The target is archease from a Candidatus Diapherotrites archaeon, possibly a single domain of it: MGVVMSYELFEHRADIGVRGKGKTCEQAFEECAKAMFSAMVDVERVAPKKKVQFDAHASDLEALLPEFLNNLLYVRDVQGMVFSRFEVKDLRQGPGQWGLKASAWGEKFDPNRHEPKTEVKAATFYQLSVRKTPQGFVAECVVDV

The starting design is a 79-residue minibinder: QNISVYVDDDDDDDDDDDDKDILFVLMAMKLFQENKDYFFELLKKEYGGGISDAELNNLYHKYVRKMLKKLYKIYKENQ

Here is the predicted structure of the unmutated complex.
């Protein structure tokens, strides 16, 4: 006589990959941020009214991407902002770490104007890649939705 | 270099309070980033030697999100 045991799986939302391309690594990072916010809102409807600036640092070039993306999400989470324009400068290796300077332009989230889509909870290290190609640079990772 | 942030000169300055709130969040983010190694060591102790770097980084960012929300709530309550 067997013992009845059961396991159950719940429905799980599929995650999304974000990828940016550009002639520079900075531009690839900028496009990756644009991809991430375009998954959340209609970025064409986000006015670039208010600028925020921050630095990001990580132990290597690839780790710098989710650091940059997650700092944007921190501002989104706490200030209720969404962004439509991005600038990355001074992406370089320094003593002991990699760094960049970031600017983002946007406004307070307005669900009636910005047409919300999917919430991004975090940029992750899954499928993380930052690479040079003959056409320029590609930066990508999976974001947790 | 000194970084100066100028807000456009409007007669109505409702945006000044928002700018201060944003600056608080950016400062808190900088403090977490400057202390990232300390928080990594705490997380490694909590979860043991079997945690991957990817998992460690994902846990760190989840922790920072939670703490920033708490710090901001305290900041707003004490204005």
């Amino acid at each position: 006589m067997g013992v009845v045991m059961s396991y159950e799986l719940f429905e799980h939302r599929a995650d999304i990959g974000v990828r940016g391309k550009g002639k520079t690594c900075e531009q690839a990072f900028e496009e990756c941020a644009k991809a991430m916010f375009s998954a959340m809102v209609d970025v064409e409807r986000v006015a670039p009214k208010k600028k925020v600036q921050f630095d990001a640092h990580a132990s290597d070039l690839e780790a710098l991407l989710p650091e940059f993306l997650n700092n944007l999400l921190y501002v989104r989470d706490v200030q209720g902002m969404v962004f439509s324009r991005f600038e990355v400068k001074d992406l370089r290796q320094g003593p002991g770490q990699w760094g960049l300077k970031a600017s983002a332009w946007g406004e307070k989230f307005d669900p009636n104007r910005h047409e919300p889509k999917t919430e991004v909870k975090a940029a992750t290290f899954y499928q993380l890649s930052v690479r040079k190609t003959p056409q320029g640079f590609v930066a990508e990772c999976v974001v947790d939705v | 270099q000194n970084i100066s942030v100028y807000v456009d000169d409007d007669d109505d300055d409702d945006d000044d309070d928002d700018d201060k709130d944003i600056l608080f969040v950016l400062m808190a983010m900088k403090l977490f980033q400057e202390n990232k190694d300390y928080f990594f060591e705490l997380l490694k102790k909590e979860y043991g030697g079997g945690i991957s770097d990817a998992e460690l980084n994902n846990l760190y960012h989840k922790y920072v999100r939670k703490m920033l929300k708490k710090l901001y709530k305290i900041y707003k309550e004490n204005q």

The site centres on a target helix bearing Glu67, Tyr74, Asp77, Val78 and Gln79, flanked by a strand region from Lys50 to Ala58 and a loop carrying Phe125. The binder meets it mainly with two helices. All structures and outcomes described here are model predictions, and none was measured experimentally. Each mutant is made from the best design so far and compared with it.

What does R65K+Y72F do in the binder's second helix? It ranks higher than the start, and both mutations are kept. Binder Lys65 retains the salt bridge to target Asp77, giving up a hydrogen bond to the target's Lys121 backbone but no longer sitting close to its Arg76. Binder Phe72 rests on target Val78 and Gln79, as the tyrosine did. Less charge repulsion or a more hydrophobic ring could explain the gain.

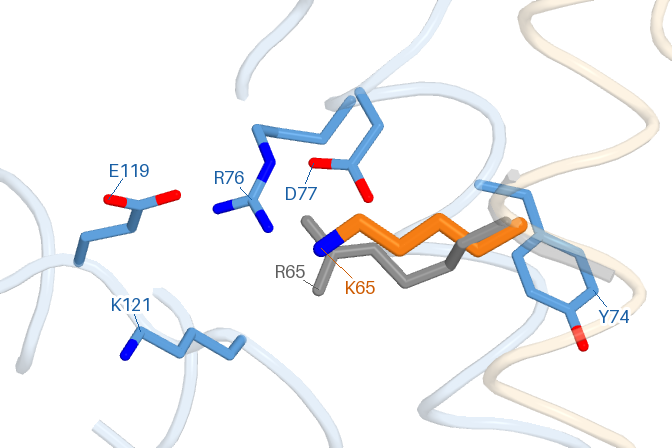
R65K is shown with the old side chain in gray, the new in orange, and target residues including Tyr74, Arg76, Asp77 and Lys121 in blue. Each close-up shows one of several predicted models, with close polar atoms joined by dashes; the text follows the consensus of the predictions, so the two can differ.

How does D21E+F72N, with a mutation in each helix, fare? It is predicted to bind worse. Binder Glu21 and Asn72 both form hydrogen bonds to target Gln79, and Asn72 still touches target Val78. Polar contacts must compete with water, so they may not repay the loss of an aromatic ring.

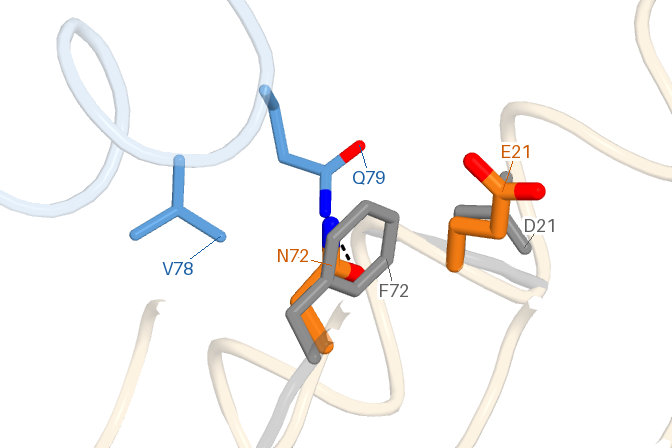
F72N and D21E appear with target Val78 and Gln79.

What if each helix receives an arginine, through D19R+K69R? The mutant ranks lower. The salt bridge to target Lys50 passes from binder position 19 to Asp18, and the one to target Asp77 passes from binder Lys65 to Arg69. These substitute pairings may be less favorable than the originals.

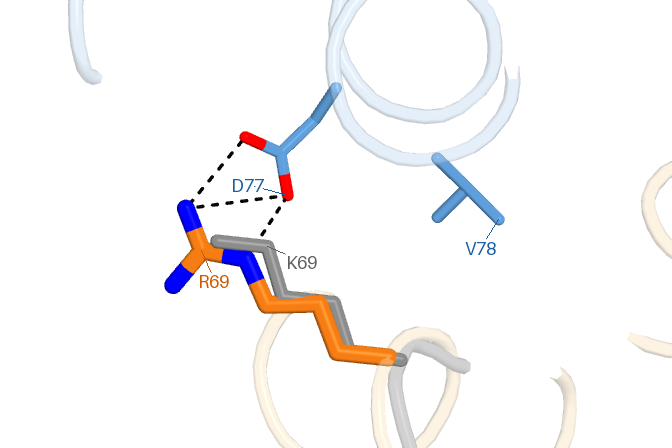
K69R is shown beside target Asp77 and Val78.

How does D18R+K65Y, again spanning both helices, compare? Predicted affinity is far lower. Binder Arg18 bonds to the backbone of target Gln79 but brings positive charge near target Lys50 and Lys108. Binder Tyr65 offers target Asp77 a hydrogen bond in place of a salt bridge. Both mutations plausibly spoil the charge match.

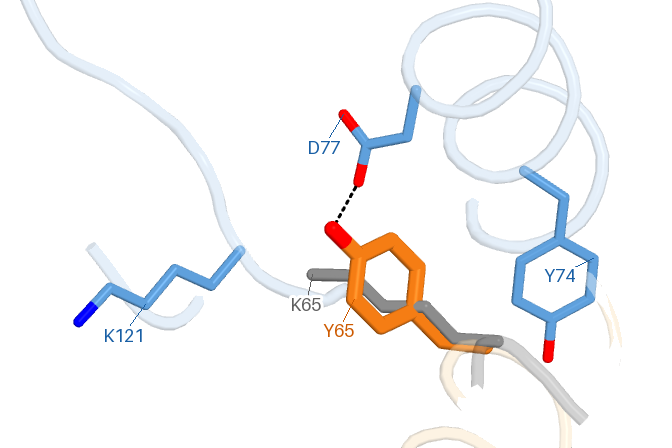
K65Y appears with target Tyr74, Asp77 and Lys121.

What follows from D18E+Q33G in the first helix? It is predicted to be strongly deleterious, and the binder cannot be placed reliably. Binder Asp18 only grazes the target, whereas Gln33 hydrogen-bonds to the backbone of target Asp55 and His57. Glycine cannot make those bonds and tends to weaken helices, making it the likelier cause.

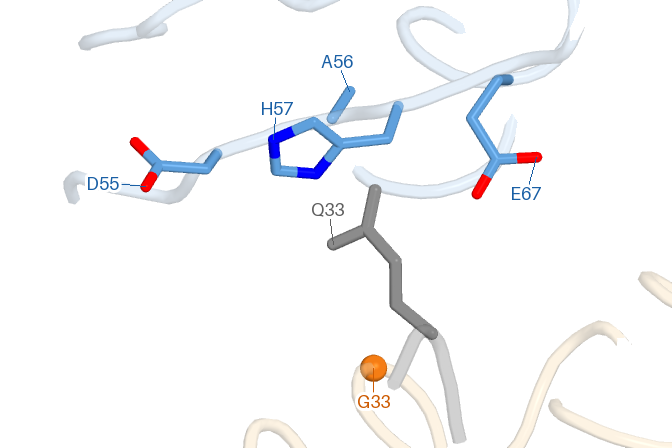
Q33G is laid onto the earlier design's pose near target Asp55, Ala56, His57 and Glu67.

Where does L26S+H61T, putting a small hydroxyl side chain in each helix, rank? It comes out about level and is not kept. Binder Ser26 bonds to the backbone of target Gln53, which leucine only brushed. Binder Thr61 loses histidine's hydrogen bonds to target Glu67 and Tyr74 but lies against target Asn70 and Tyr74. Gains and losses, here and elsewhere, may cancel.

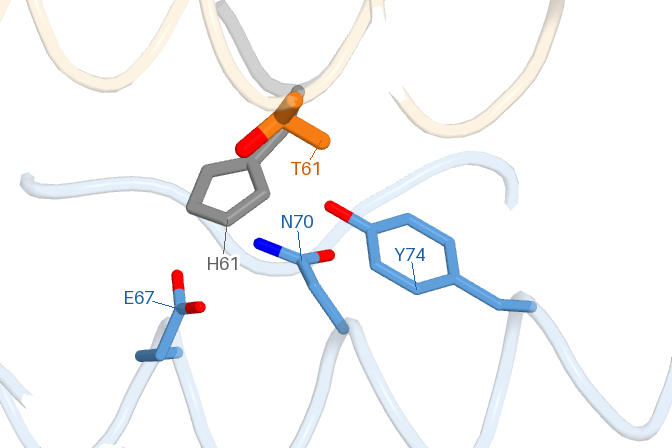
H61T is shown with target Glu67, Asn70 and Tyr74.

What about V25D+N57Q, in the first and second helices respectively? This mutant ranks far lower, with no dependable binding position. Binder Val25 ordinarily sits against target Val78 and Gln79, and binder Asn57 against target Phe125. Burying a carboxylate beside a valine is probably costly, although the glutamine may contribute too.

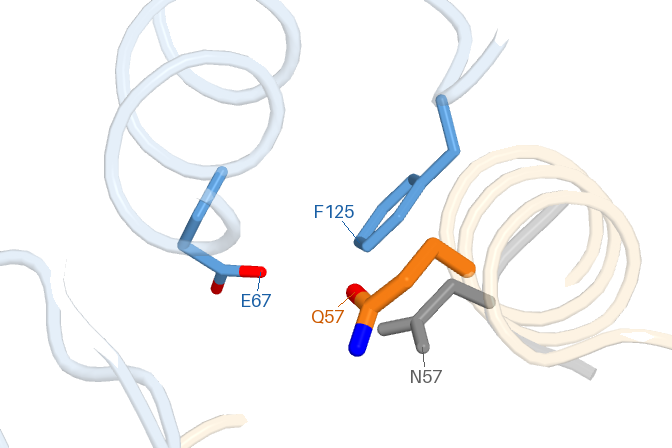
N57Q is overlaid on the earlier design's pose with target Glu67 and Phe125.

How does the second helix take the neighboring mutations L68K+K69R? They are predicted to be very harmful, leaving the complex uncertain. In the best design so far, Leu68 leans on target Tyr74, while Lys69 scarcely reaches the target. Trading a hydrophobic contact for a charged group seems the larger disturbance.

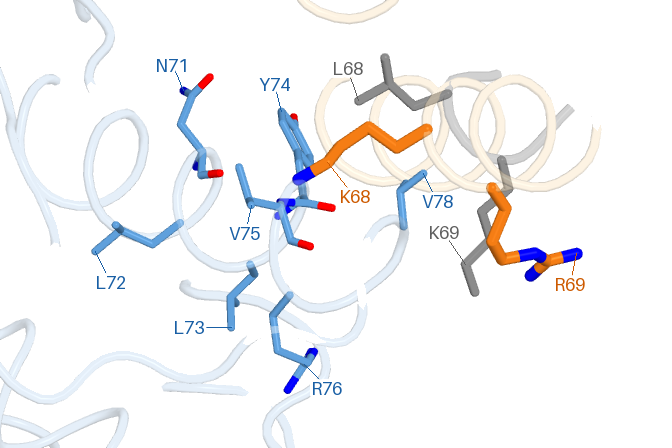
L68K and K69R are laid onto the earlier design's pose near target residues including Tyr74, Val75, Arg76 and Val78.

What happens with N2H+M29Y, in the binder's opening loop and first helix? It is predicted to bind much worse, and no trustworthy pose emerges. Binder Asn2 is peripheral, but Met29 nestles among target Phe54, Asn71, Tyr74 and Val75. A rigid, bulky tyrosine may not fit where flexible methionine does.

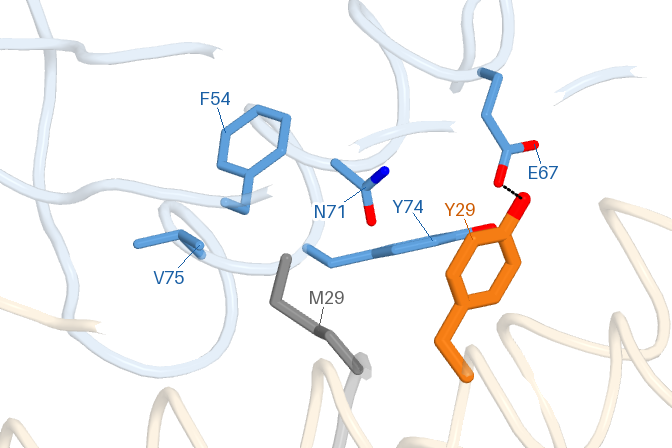
M29Y appears among target Phe54, Glu67, Asn71, Tyr74 and Val75.

How does D8Q+F72H, in the binder's strand and second helix, turn out? It ranks far lower. Binder Gln8 keeps a backbone hydrogen bond with target Lys49 and adds contact with target Trp105. Binder His72 still meets target Val78 but loses Gln79. As with asparagine earlier, a more polar residue at position 72 may be the problem, though the contacts hardly explain so large a drop.

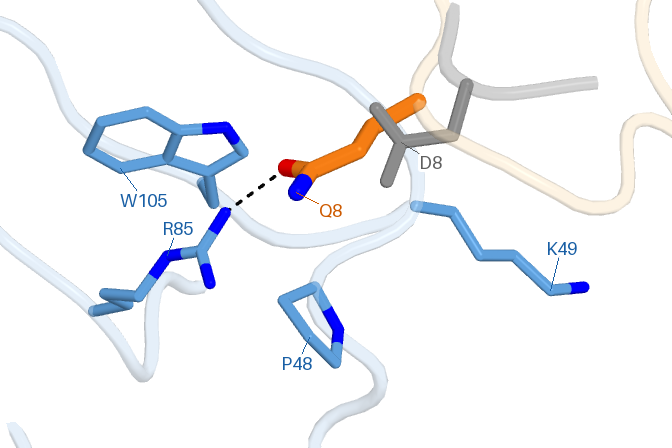
D8Q is shown with target Pro48, Lys49, Arg85 and Trp105.

What comes of pairing two earlier mutations as D21E+K65Y? Predicted affinity is much lower. Binder Glu21 makes only glancing contact with target Gln79, like the aspartate. Binder Tyr65 stays against target Tyr74 and Asp77 but has no salt bridge. Both mutants containing K65Y fall steeply, which suggests that positive charge matters here.

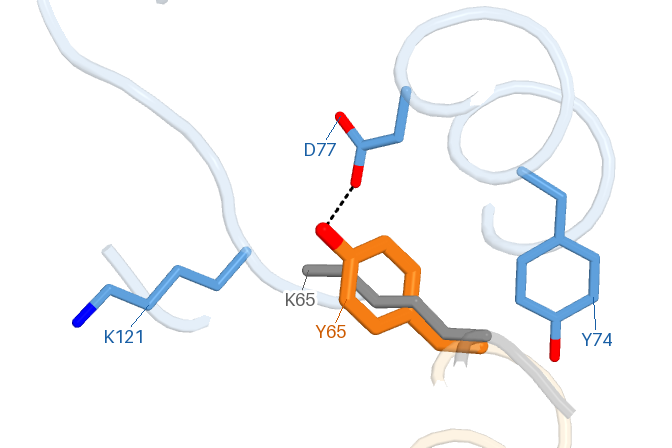
K65Y is drawn beside target Tyr74, Asp77 and Lys121.

What is the effect of Q33S+K36E in the first helix? The pair is predicted to be highly deleterious. Binder Ser33 loses glutamine's bonds to the backbone of target Asp55 and His57, presumably for lack of reach. At binder position 36, a salt bridge with target Glu67 becomes an encounter between negative charges. Either loss could matter.

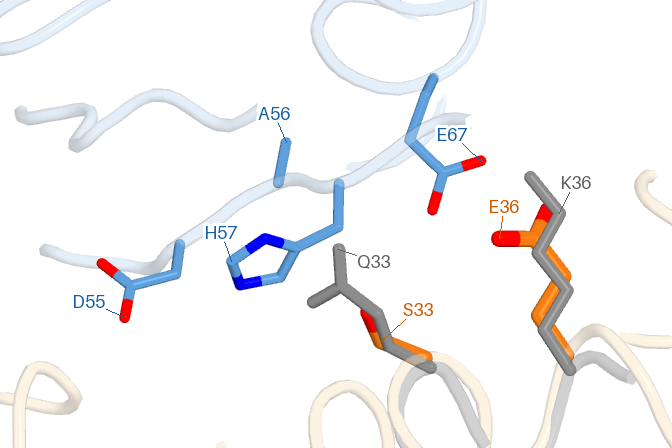
Q33S and K36E appear with target Asp55, Ala56, His57 and Glu67.

How does V25T+N57Y, with a mutation in each helix, compare? It is predicted to bind better and becomes the best design so far. Binder Thr25, similar in shape to valine, preserves the packing against target Val78 and Gln79 and adds a hydrogen bond to the latter. Binder Tyr57 keeps contact with target Phe125, reaches target Pro66, and hydrogen-bonds to that proline's backbone and to target Glu67 and Asn70. Meanwhile, binder His61 exchanges target Glu67 for the backbone of target Lys121. Both mutations add polar contacts without sacrificing packing, so either may be responsible.

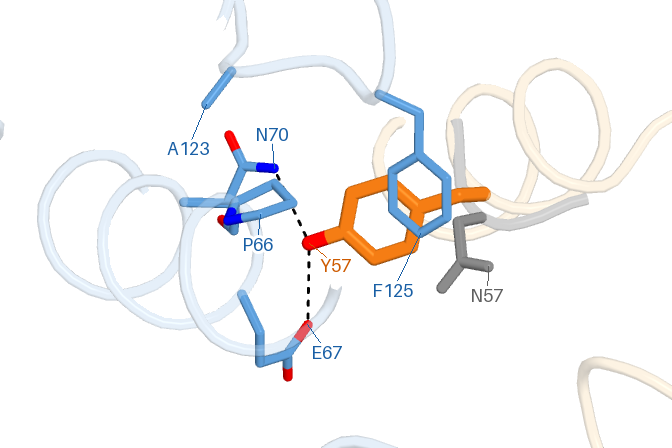
N57Y is shown among target Pro66, Glu67, Asn70, Ala123 and Phe125.

What does D8S+D10E do in the binder's strand and adjoining loop? It is predicted to be neutral and is not carried forward. Neither aspartate has a steady target partner in the best design so far. Binder Ser8 gains hydrogen bonds to the backbone of target Lys49, while binder Glu10 stays free. Lost contacts at binder Val7 and His61 may offset the gain.

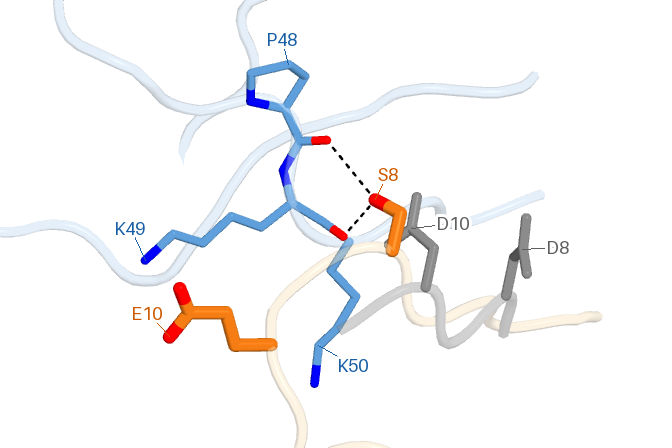
D8S and D10E appear near target Pro48, Lys49 and Lys50, with the old binder laid onto the new pose.

And if that serine comes with a first-helix mutation, as D8S+D14G? Predicted affinity is essentially unchanged, so the best design so far stands. Binder Ser8 again pairs with the backbone of target Lys49, apparently to little effect. Binder position 14 has no steady target contact before or after, which may be why glycine is tolerated.

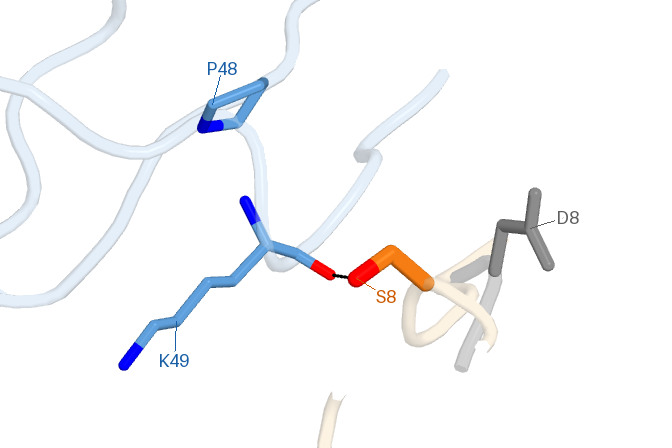
D8S is shown by target Pro48 and Lys49, with the old binder overlaid on the new pose.

Where does Y6T+L68R, in the strand and second helix, land? It ranks far lower, and its placement on the target is unresolved. The mutations replace binder Tyr6, which rests on target Lys51, and binder Leu68, which rests on target Tyr74. The resemblance to the L68K mutant points toward charge at position 68, though neither mutant isolates it.

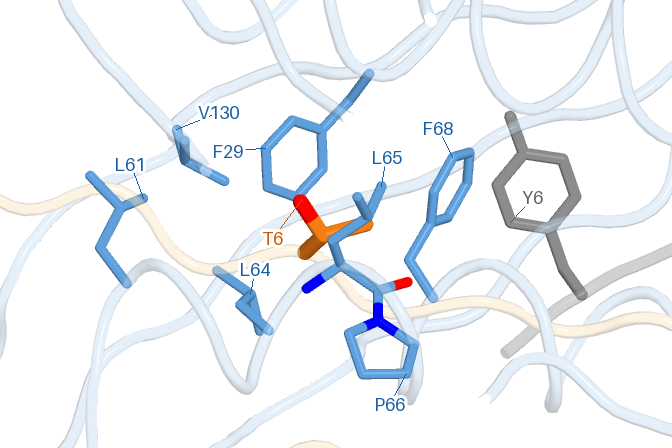
Y6T is laid onto the earlier design's pose, with target residues including Phe29, Leu61, Leu65 and Phe68.

What about Y6R+I22L, in the strand and first helix? It is predicted to be harmless but brings no gain, and is not kept. Binder Arg6 largely lets go of target Lys51. Binder Leu22 maintains isoleucine's contacts with target Lys50, Gln79 and Met81 and adds Val52. The effects may balance, or both may be small.

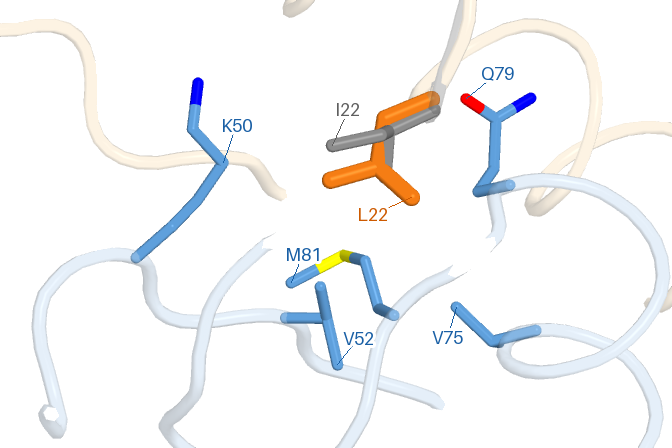
I22L appears with target Lys50, Val52, Val75, Gln79 and Met81.

How does the second helix respond to Y57L+V64L? This mutant is predicted to bind worse. Binder Leu57 holds on to target Phe125 but loses tyrosine's contacts with target Pro66, Glu67 and Asn70, and binder His61 shifts back toward target Glu67. Binder Leu64 touches target Tyr74 as valine did, so the missing tyrosine is the more plausible explanation.

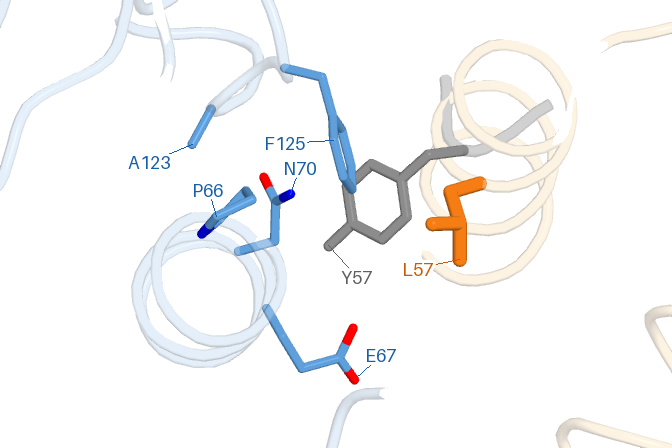
Y57L is shown with target Pro66, Glu67, Asn70, Ala123 and Phe125.

The best design overall carries V25T+N57Y+R65K+Y72F, ranks higher than the start and has a confidently predicted interface: QNISVYVDDDDDDDDDDDDKDILFTLMAMKLFQENKDYFFELLKKEYGGGISDAELYNLYHKYVKKMLKKLFKIYKENQ

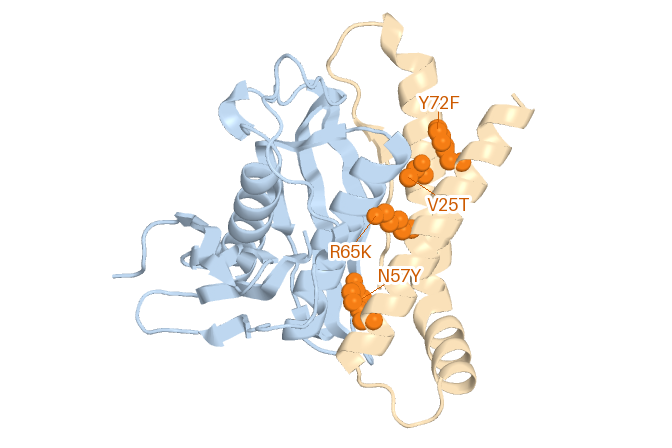
The whole final complex shows the target in pale blue and the binder in pale orange, with side chains that differ from the start as orange spheres.

For this target, the predictions favor a hydrophobic centre bordered by matched charges and hydrogen bonds, although paired mutations leave each position's role an inference. At the centre, they favor binder Met29 and Leu68 against target Tyr74, alongside binder Val64, and binder Phe72 against target Val78 and Gln79. Binder position 25 suits a small, uncharged, branched side chain such as threonine.

Around that centre, they favor binder Gln33 reaching the backbone of target Asp55 and His57, and binder Tyr57 combining packing with hydrogen bonds among target Pro66, Glu67, Asn70 and Phe125. The preferred charges are binder Lys36, Lys65 and Asp19, facing target Glu67, Asp77 and Lys50 respectively. Binder positions 8, 10, 14, 22, 26 and 61 appear to allow some variation.

The predictions argue against charge at binder positions 25 and 68, a bulky ring at 29, a shortened side chain at 33, and asparagine or histidine at 72. They also disfavor removing the positive charge at 36 or 65, or placing arginine at 18 or 19, near the target's Lys50.